Interviewer: The target is an archaeal Mut7-C RNAse domain-containing protein: MNSSTGGKASSERFLADAMLGKLSRWLRFFGYDVEYVDSSVDDDEIIRKCYSSNLILITMDVDLSRRVKGSILLGSFNTDVQLRTLLEKFPISNEWEMTRCPVCNGGLAMKHEVNGDSVPEAVSRKFNEFWVCSACGRVYWKGSHYDRIKKKLAELKEM

The starting minibinder is: MSKEEILYYLEKFKDKLREHKEEIESGNYFFGLVDFFDYLEDNNIYLSEKEAEEIFYELVEEVKQ

Structure prediction before any mutation:
Amino acid sequence: MNSSTGGKASSERFLADAMLGKLSRWLRFFGYDVEYVDSSVDDDEIIRKCYSSNLILITMDVDLSRRVKGSILLGSFNTDVQLRTLLEKFPISNEWEMTRCPVCNGGLAMKHEVNGDSVPEAVSRKFNEFWVCSACGRVYWKGSHYDRIKKKLAELKEM
Amino acid sequence: MSKEEILYYLEKFKDKLREHKEEIESGNYFFGLVDFFDYLEDNNIYLSEKEAEEIFYELVEEVKQ
């Protein structure tokens, strides 16, 4: 009997190559599961990883994109254009929630209290919902940064 | 990129932090860390995540005073 973690197998998972760090962080903000690889990872390893882990490659490299079936080839260095491409191909719901850590891609779990050293006391008194990364321990809450990300997502979806 | 050029970009980022000082003081700096990573990338400054994060917190402390 497996836990429900296997139920996420139908969700698309992505791999972004070394030139797409900013894109990967924004996609994670929007809830996409995006693995990022730096320039030390060669093309053969990227290809192997995409197939063995069933990842959709996101790249600007034409030759690499042709070697990975179903890859997303980006033609613009503009992050907003790149984000629109992903949102059009893989829509997310209008009820966006933080589910992915933008720094490390770890899953976020909502908690009503956090370690006092994790956030300033003023924050813990003002907010009672925190999203904590299970991999790196970073803590997020619905402040002005969250509002700006929500606004950007709405703007990108209007096109 | 020289250290002097990097310091120039760090001073410019502090101006951005000053525009959002209340948010930084409220402990919303983890989102600001992502903004800093993006800023470094936009300006072709390549630091390890650990180095960049350490510098970010130093900039935050400088802005708070």

Where do they meet?

Designer: Mainly along the binder's third helix. Its F30, F31 and V34 cover a largely hydrophobic patch including target F29, P102 and Y140. Its D38, E41 and D42 pair with target K22 and R25, and its E53 with target R138. All structures and binding effects here are computed, not measured. Each mutant alters the template, our best binder so far, and is compared with it.

Interviewer: What is the expected effect of V34→E, D35→L and E41→D?

Designer: Weaker predicted binding, with no reliable pose. Glutamate puts a charge where V34 nestles against target F29 and P102, and aspartate shortens the reach toward target R25. Either could hurt.

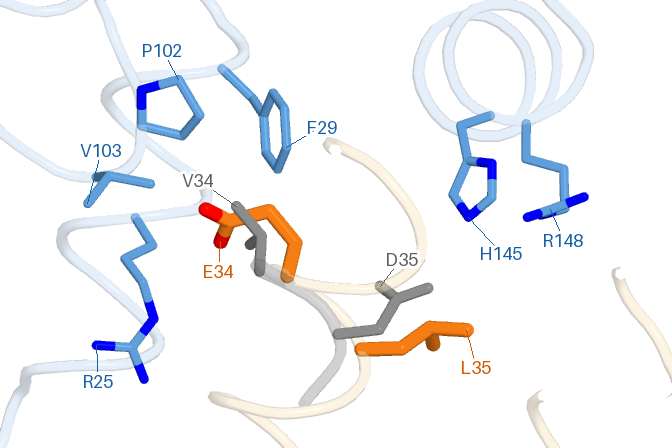
V34→E and D35→L overlaid on the earlier pose near target R25, F29, P102 and H145, with old side chains gray, new ones orange and target residues blue. Dashes in these pictures mark polar contacts in a single prediction; the description keeps to bonds found in a majority of the models.

Interviewer: Do F30→Y, L33→Y and D35→A weaken binding?

Designer: Yes, greatly, in the prediction, and the pose becomes uncertain. F30 lies against target V139 and Y140, while L33 and D35 only graze the target. Larger rings may crowd the interface.

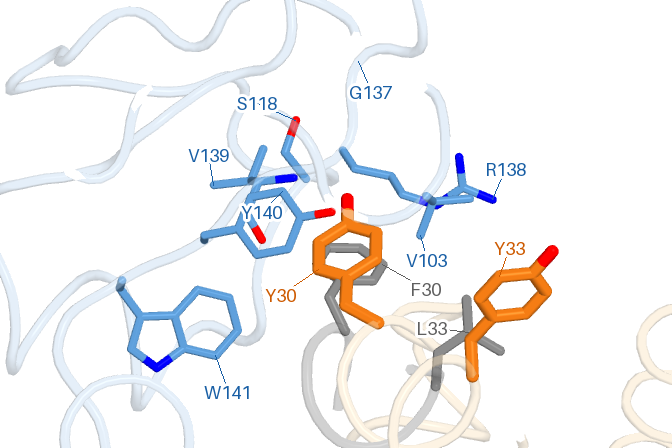
F30→Y and L33→Y near target R138, V139 and Y140.

Interviewer: I can only afford mutants that improve binding. Does F31→L with D38→L qualify?

Designer: It doesn't; predicted binding falls, with no dependable pose. Leucine cannot supply D38's salt bridge to target R25 or hydrogen bond to W26, and may fill less of F31's space beside target F29 and Y140.

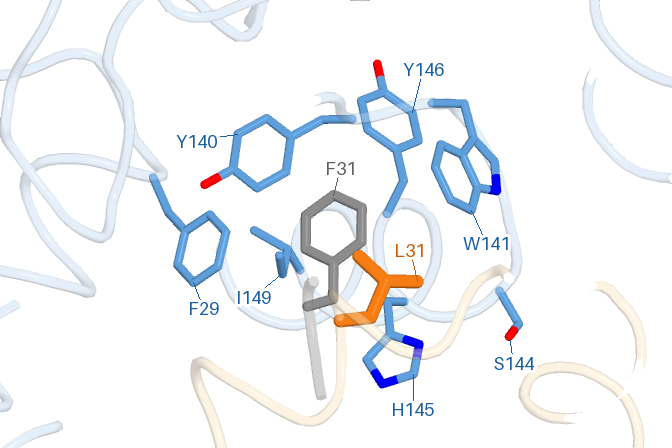
F31→L overlaid on the earlier pose near target F29, Y140 and H145.

Interviewer: What should S26→Q with F31→M do?

Designer: It is expected to leave binding about unchanged. Glutamine settles against target P120, which serine only brushes. Methionine keeps target F29, H145 and I149 but loses Y140. The template stays.

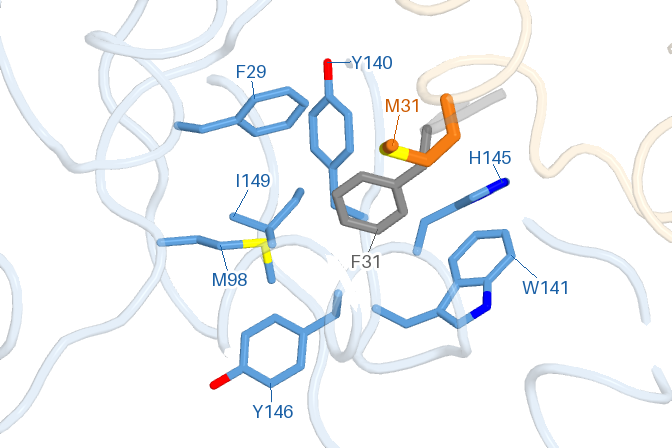
F31→M near target F29, Y140, H145 and I149.

Interviewer: Do S26→M and F30→G weaken binding?

Designer: No, they are predicted to strengthen it, and both enter the template. Methionine makes hydrophobic contact with target V123. Glycine gives up most of F30's packing, but binder E23 gains target G143 and S144. Removing the ring may let the binder reseat, though neither mutation is isolated.

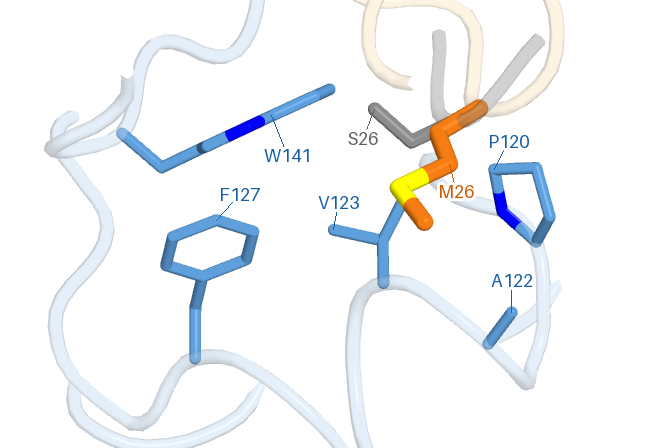
S26→M near target P120, V123 and W141, with the old binder overlaid on the new pose.

Interviewer: Does M26→N with F37→K make the cut?

Designer: It doesn't; predicted binding is flat. Asparagine trades target V123 for backbone hydrogen bonds to D117 and S118, while lysine still lies along target R25. Binder N28 and Y29 gain contacts as H20 and E23 lose some, perhaps evening things out.

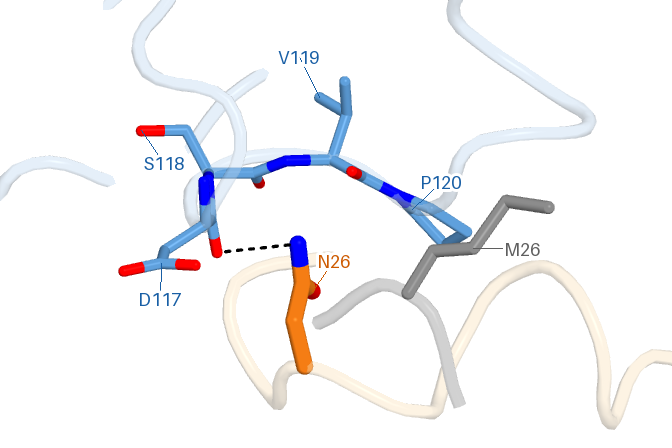
M26→N near target D117, S118 and V119, with the old binder overlaid on the new pose.

Interviewer: What do you expect from E23→F, M26→V and E53→Y?

Designer: Diminished binding, as predicted. Phenylalanine and valine find packing around target P120, but E23's hydrogen bonds to target S144 and H145 vanish, as does E53's salt bridge to target R138. The new packing apparently cannot compensate.

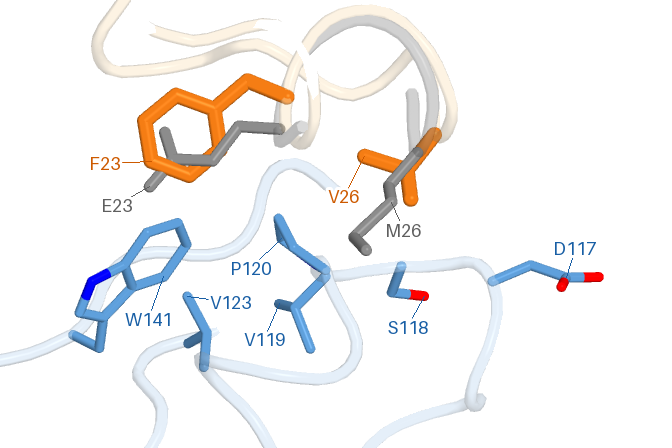
M26→V and E23→F near target V119, P120 and W141, with the old binder overlaid on the new pose.

Interviewer: Do E22→H and E41→D weaken binding?

Designer: Yes, in the model. Histidine forfeits the salt bridge to target K126. The shorter aspartate still pairs with target R25 but stops packing against K22, and binder E23 loses target G143 and S144.

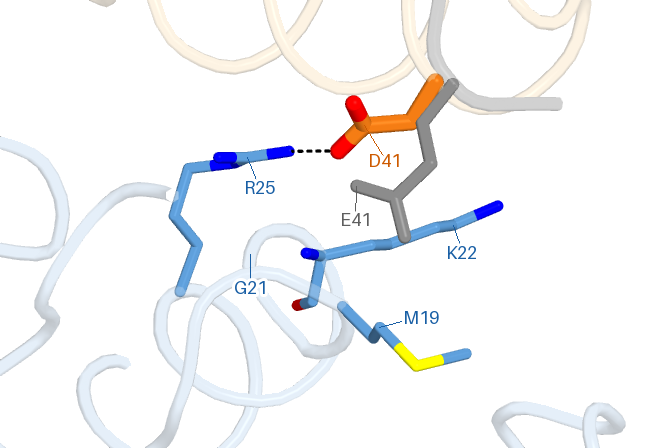
E41→D near target G21, K22 and R25.

Interviewer: Do F37→L, E41→N and D42→E earn a place?

Designer: They don't; predicted binding drops sharply, leaving no trustworthy pose. All three positions face target K22 or R25. Neutral asparagine cannot keep E41's salt bridge to that arginine, which is one plausible cause.

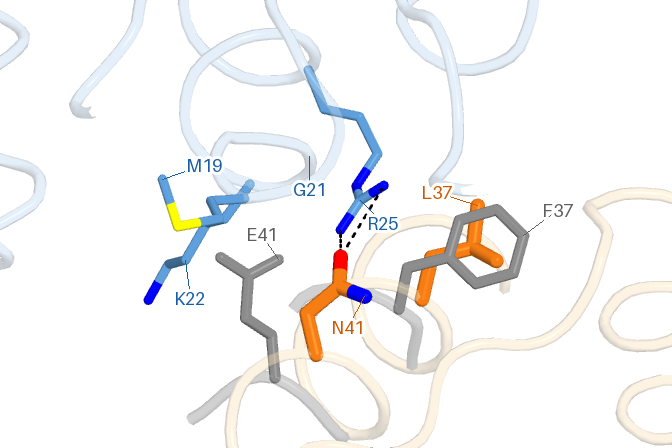
E41→N and F37→L near target G21, K22 and R25.

Interviewer: What is the expected effect of G30→S, F31→Y and E49→Q?

Designer: Much stronger predicted binding, so all three join the template. Each adds a hydrogen bond to the target's backbone: serine to V139, tyrosine to W141, glutamine to V103. Tyrosine also keeps aromatic packing with target F29 and Y140. Meanwhile binder E22 takes over from E23 at target G143 and S144, and bonds to W141. Satisfying backbone groups plausibly helps, but the credit is shared.

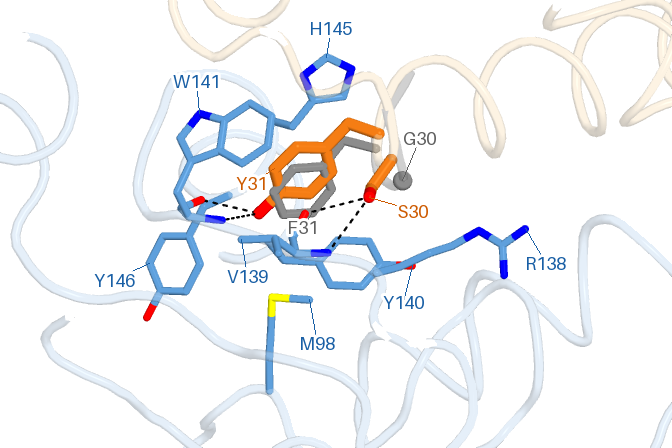
F31→Y and G30→S near target V139, Y140, W141 and H145.

Interviewer: Do G32→F and D35→E weaken binding?

Designer: Yes, they are predicted to weaken it greatly. Phenylalanine gains target H145, and glutamate keeps its bond there while adding a salt bridge to target R148. Yet binder E22 loses target W141, G143 and S144, so the added bulk may shift the binder.

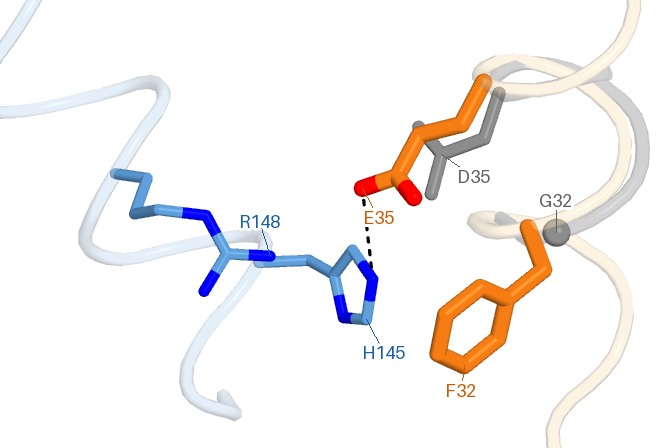
D35→E and G32→F near target H145 and R148.

Interviewer: Is S30→G with Y46→W worth my budget?

Designer: It isn't; modelled binding goes down. Tryptophan newly reaches target M19, but glycine lacks the hydroxyl that bonds to target V139, and binder E22 again loses its hold.

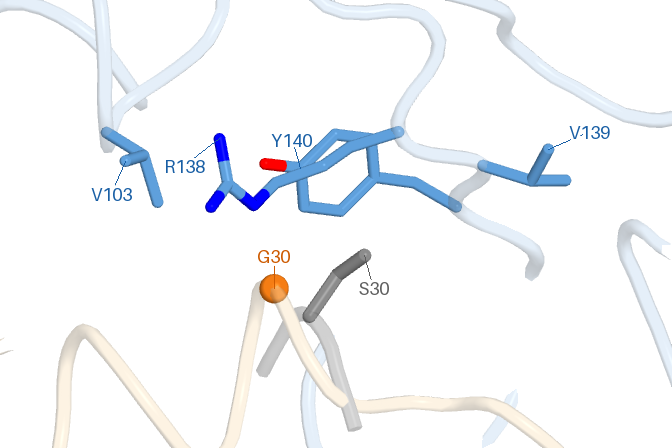
S30→G near target V139 and Y140.

Interviewer: What should R18→E with S48→K do?

Designer: It is expected to diminish binding greatly. Neither position has steady target contact beforehand, and lysine only skims target D38. Binder E22 loses target G143 and S144, but the mutated residues' contacts don't explain why.

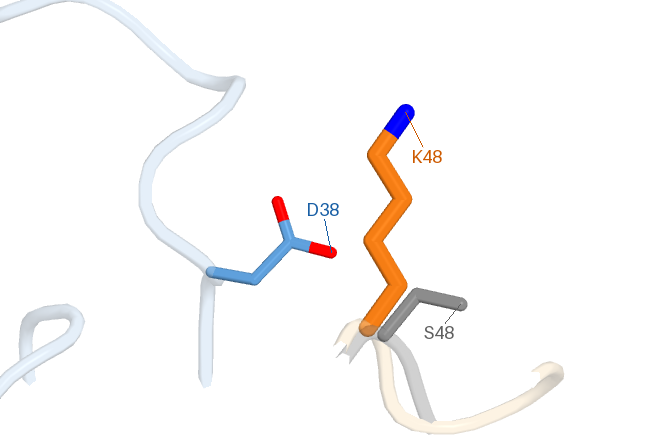
S48→K near target D38.

Interviewer: Do S30→G, F37→M and D38→N weaken binding?

Designer: Yes, according to the prediction. Glycine drops the bond to target V139, methionine loses F37's contact with target V103, and asparagine reduces the salt bridge with target R25 to a hydrogen bond. Binder E22 also lets go.

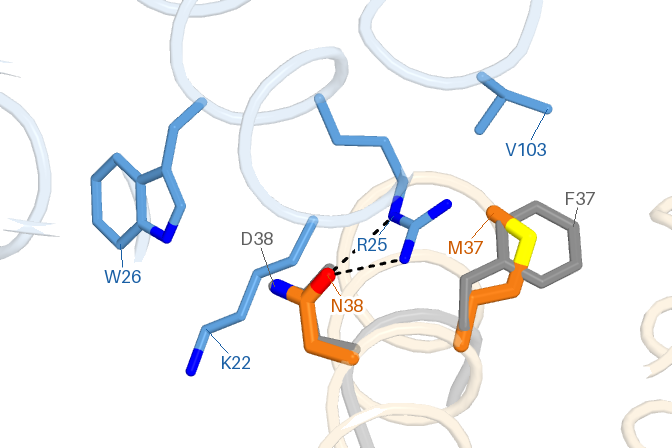
D38→N and F37→M near target K22, R25 and V103.

Interviewer: Does D38→N with Y46→W qualify?

Designer: It doesn't; computed binding falls steeply. The charge pairing with target R25 goes, tryptophan hardly reaches target M19, and binder E22's contacts disappear. Both D38→N mutants suggest the charge matters, though neither isolates it.

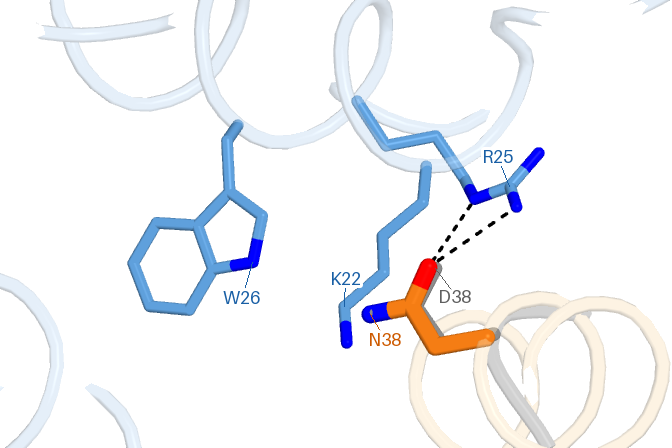
D38→N near target K22, R25 and W26.

Interviewer: What do you expect from V34→A with E53→R?

Designer: Lower predicted binding. Alanine keeps target P102 but is too short for R25 and F29. Arginine replaces an acid paired with target R138, removing that attraction.

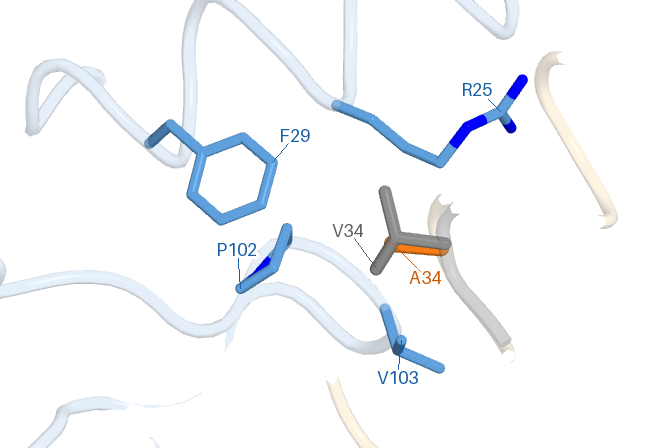
V34→A near target R25, F29 and P102.

Interviewer: Do E23→R and E53→Q weaken binding?

Designer: Yes, by a wide predicted margin. Position 23 leaves target W141, and glutamine offers target R138 a hydrogen bond in place of a salt bridge. Binder E22 loses its grip too.

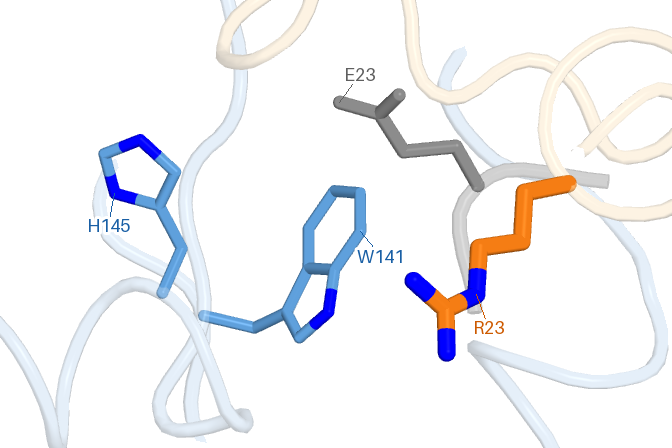
E23→R near target W141 and H145.

Interviewer: Do S30→G, Y46→W and S48→K make the cut?

Designer: They don't; predicted binding declines, as it does without the lysine. The bond to target V139 and binder E22's contacts go, while tryptophan and lysine merely graze the target.

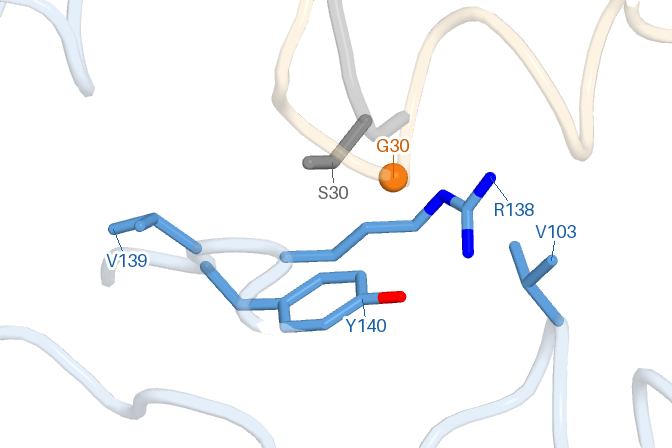
S30→G near target R138, V139 and Y140.

Interviewer: What is the expected effect of Y31→M with E53→K?

Designer: Much weaker predicted binding. Methionine keeps some packing but cannot make tyrosine's bond to target W141. Lysine puts a positive charge beside target R138, probably repelling it, and binder E22's contacts are lost again.

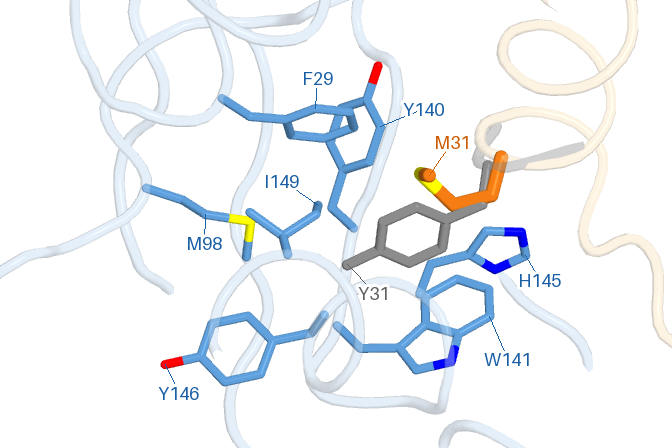
Y31→M near target F29, Y140, W141 and H145.

Interviewer: Which design comes out best?

Designer: The one carrying S26→M, F30→S, F31→Y and E49→Q. It has a confidently modelled interface and far stronger predicted binding than the start: MSKEEILYYLEKFKDKLREHKEEIEMGNYSYGLVDFFDYLEDNNIYLSQKEAEEIFYELVEEVKQ

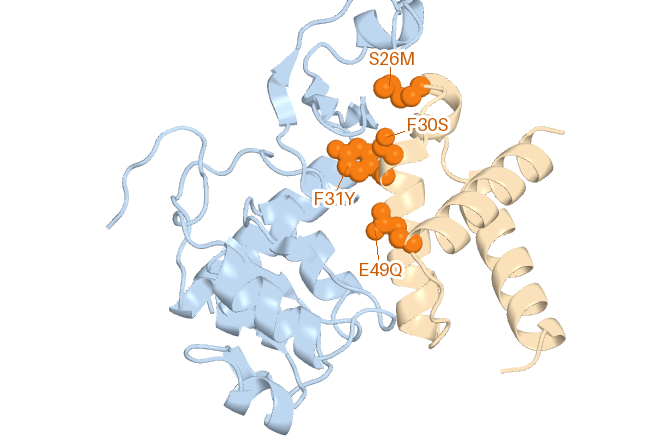
The final complex, with the target pale blue, the binder pale orange and side chains that differ from the start as orange spheres.

Interviewer: So what does this target want from a binder?

Designer: The predictions favor hydrophobic packing bordered by backbone hydrogen bonds and acids. On the binder, that means methionine at 26 against target V123, F127 and W141, valine at 34 against target F29 and P102, and phenylalanine at 37 against target R25 and V103. A small hydroxyl at 30, an aromatic hydroxyl at 31 and an amide at 49 meet the target's backbone. Acids at 38, 41 and 42 answer target K22 and R25, and another at 53 answers target R138.

The predictions also favor preserving binder E22's hold on target W141, G143 and S144, whose loss accompanies most later setbacks. They argue against neutralizing or reversing those acids, shrinking 34, or adding bulk at 32 and 35. Because the mutations come in groups, each single-position preference remains an inference.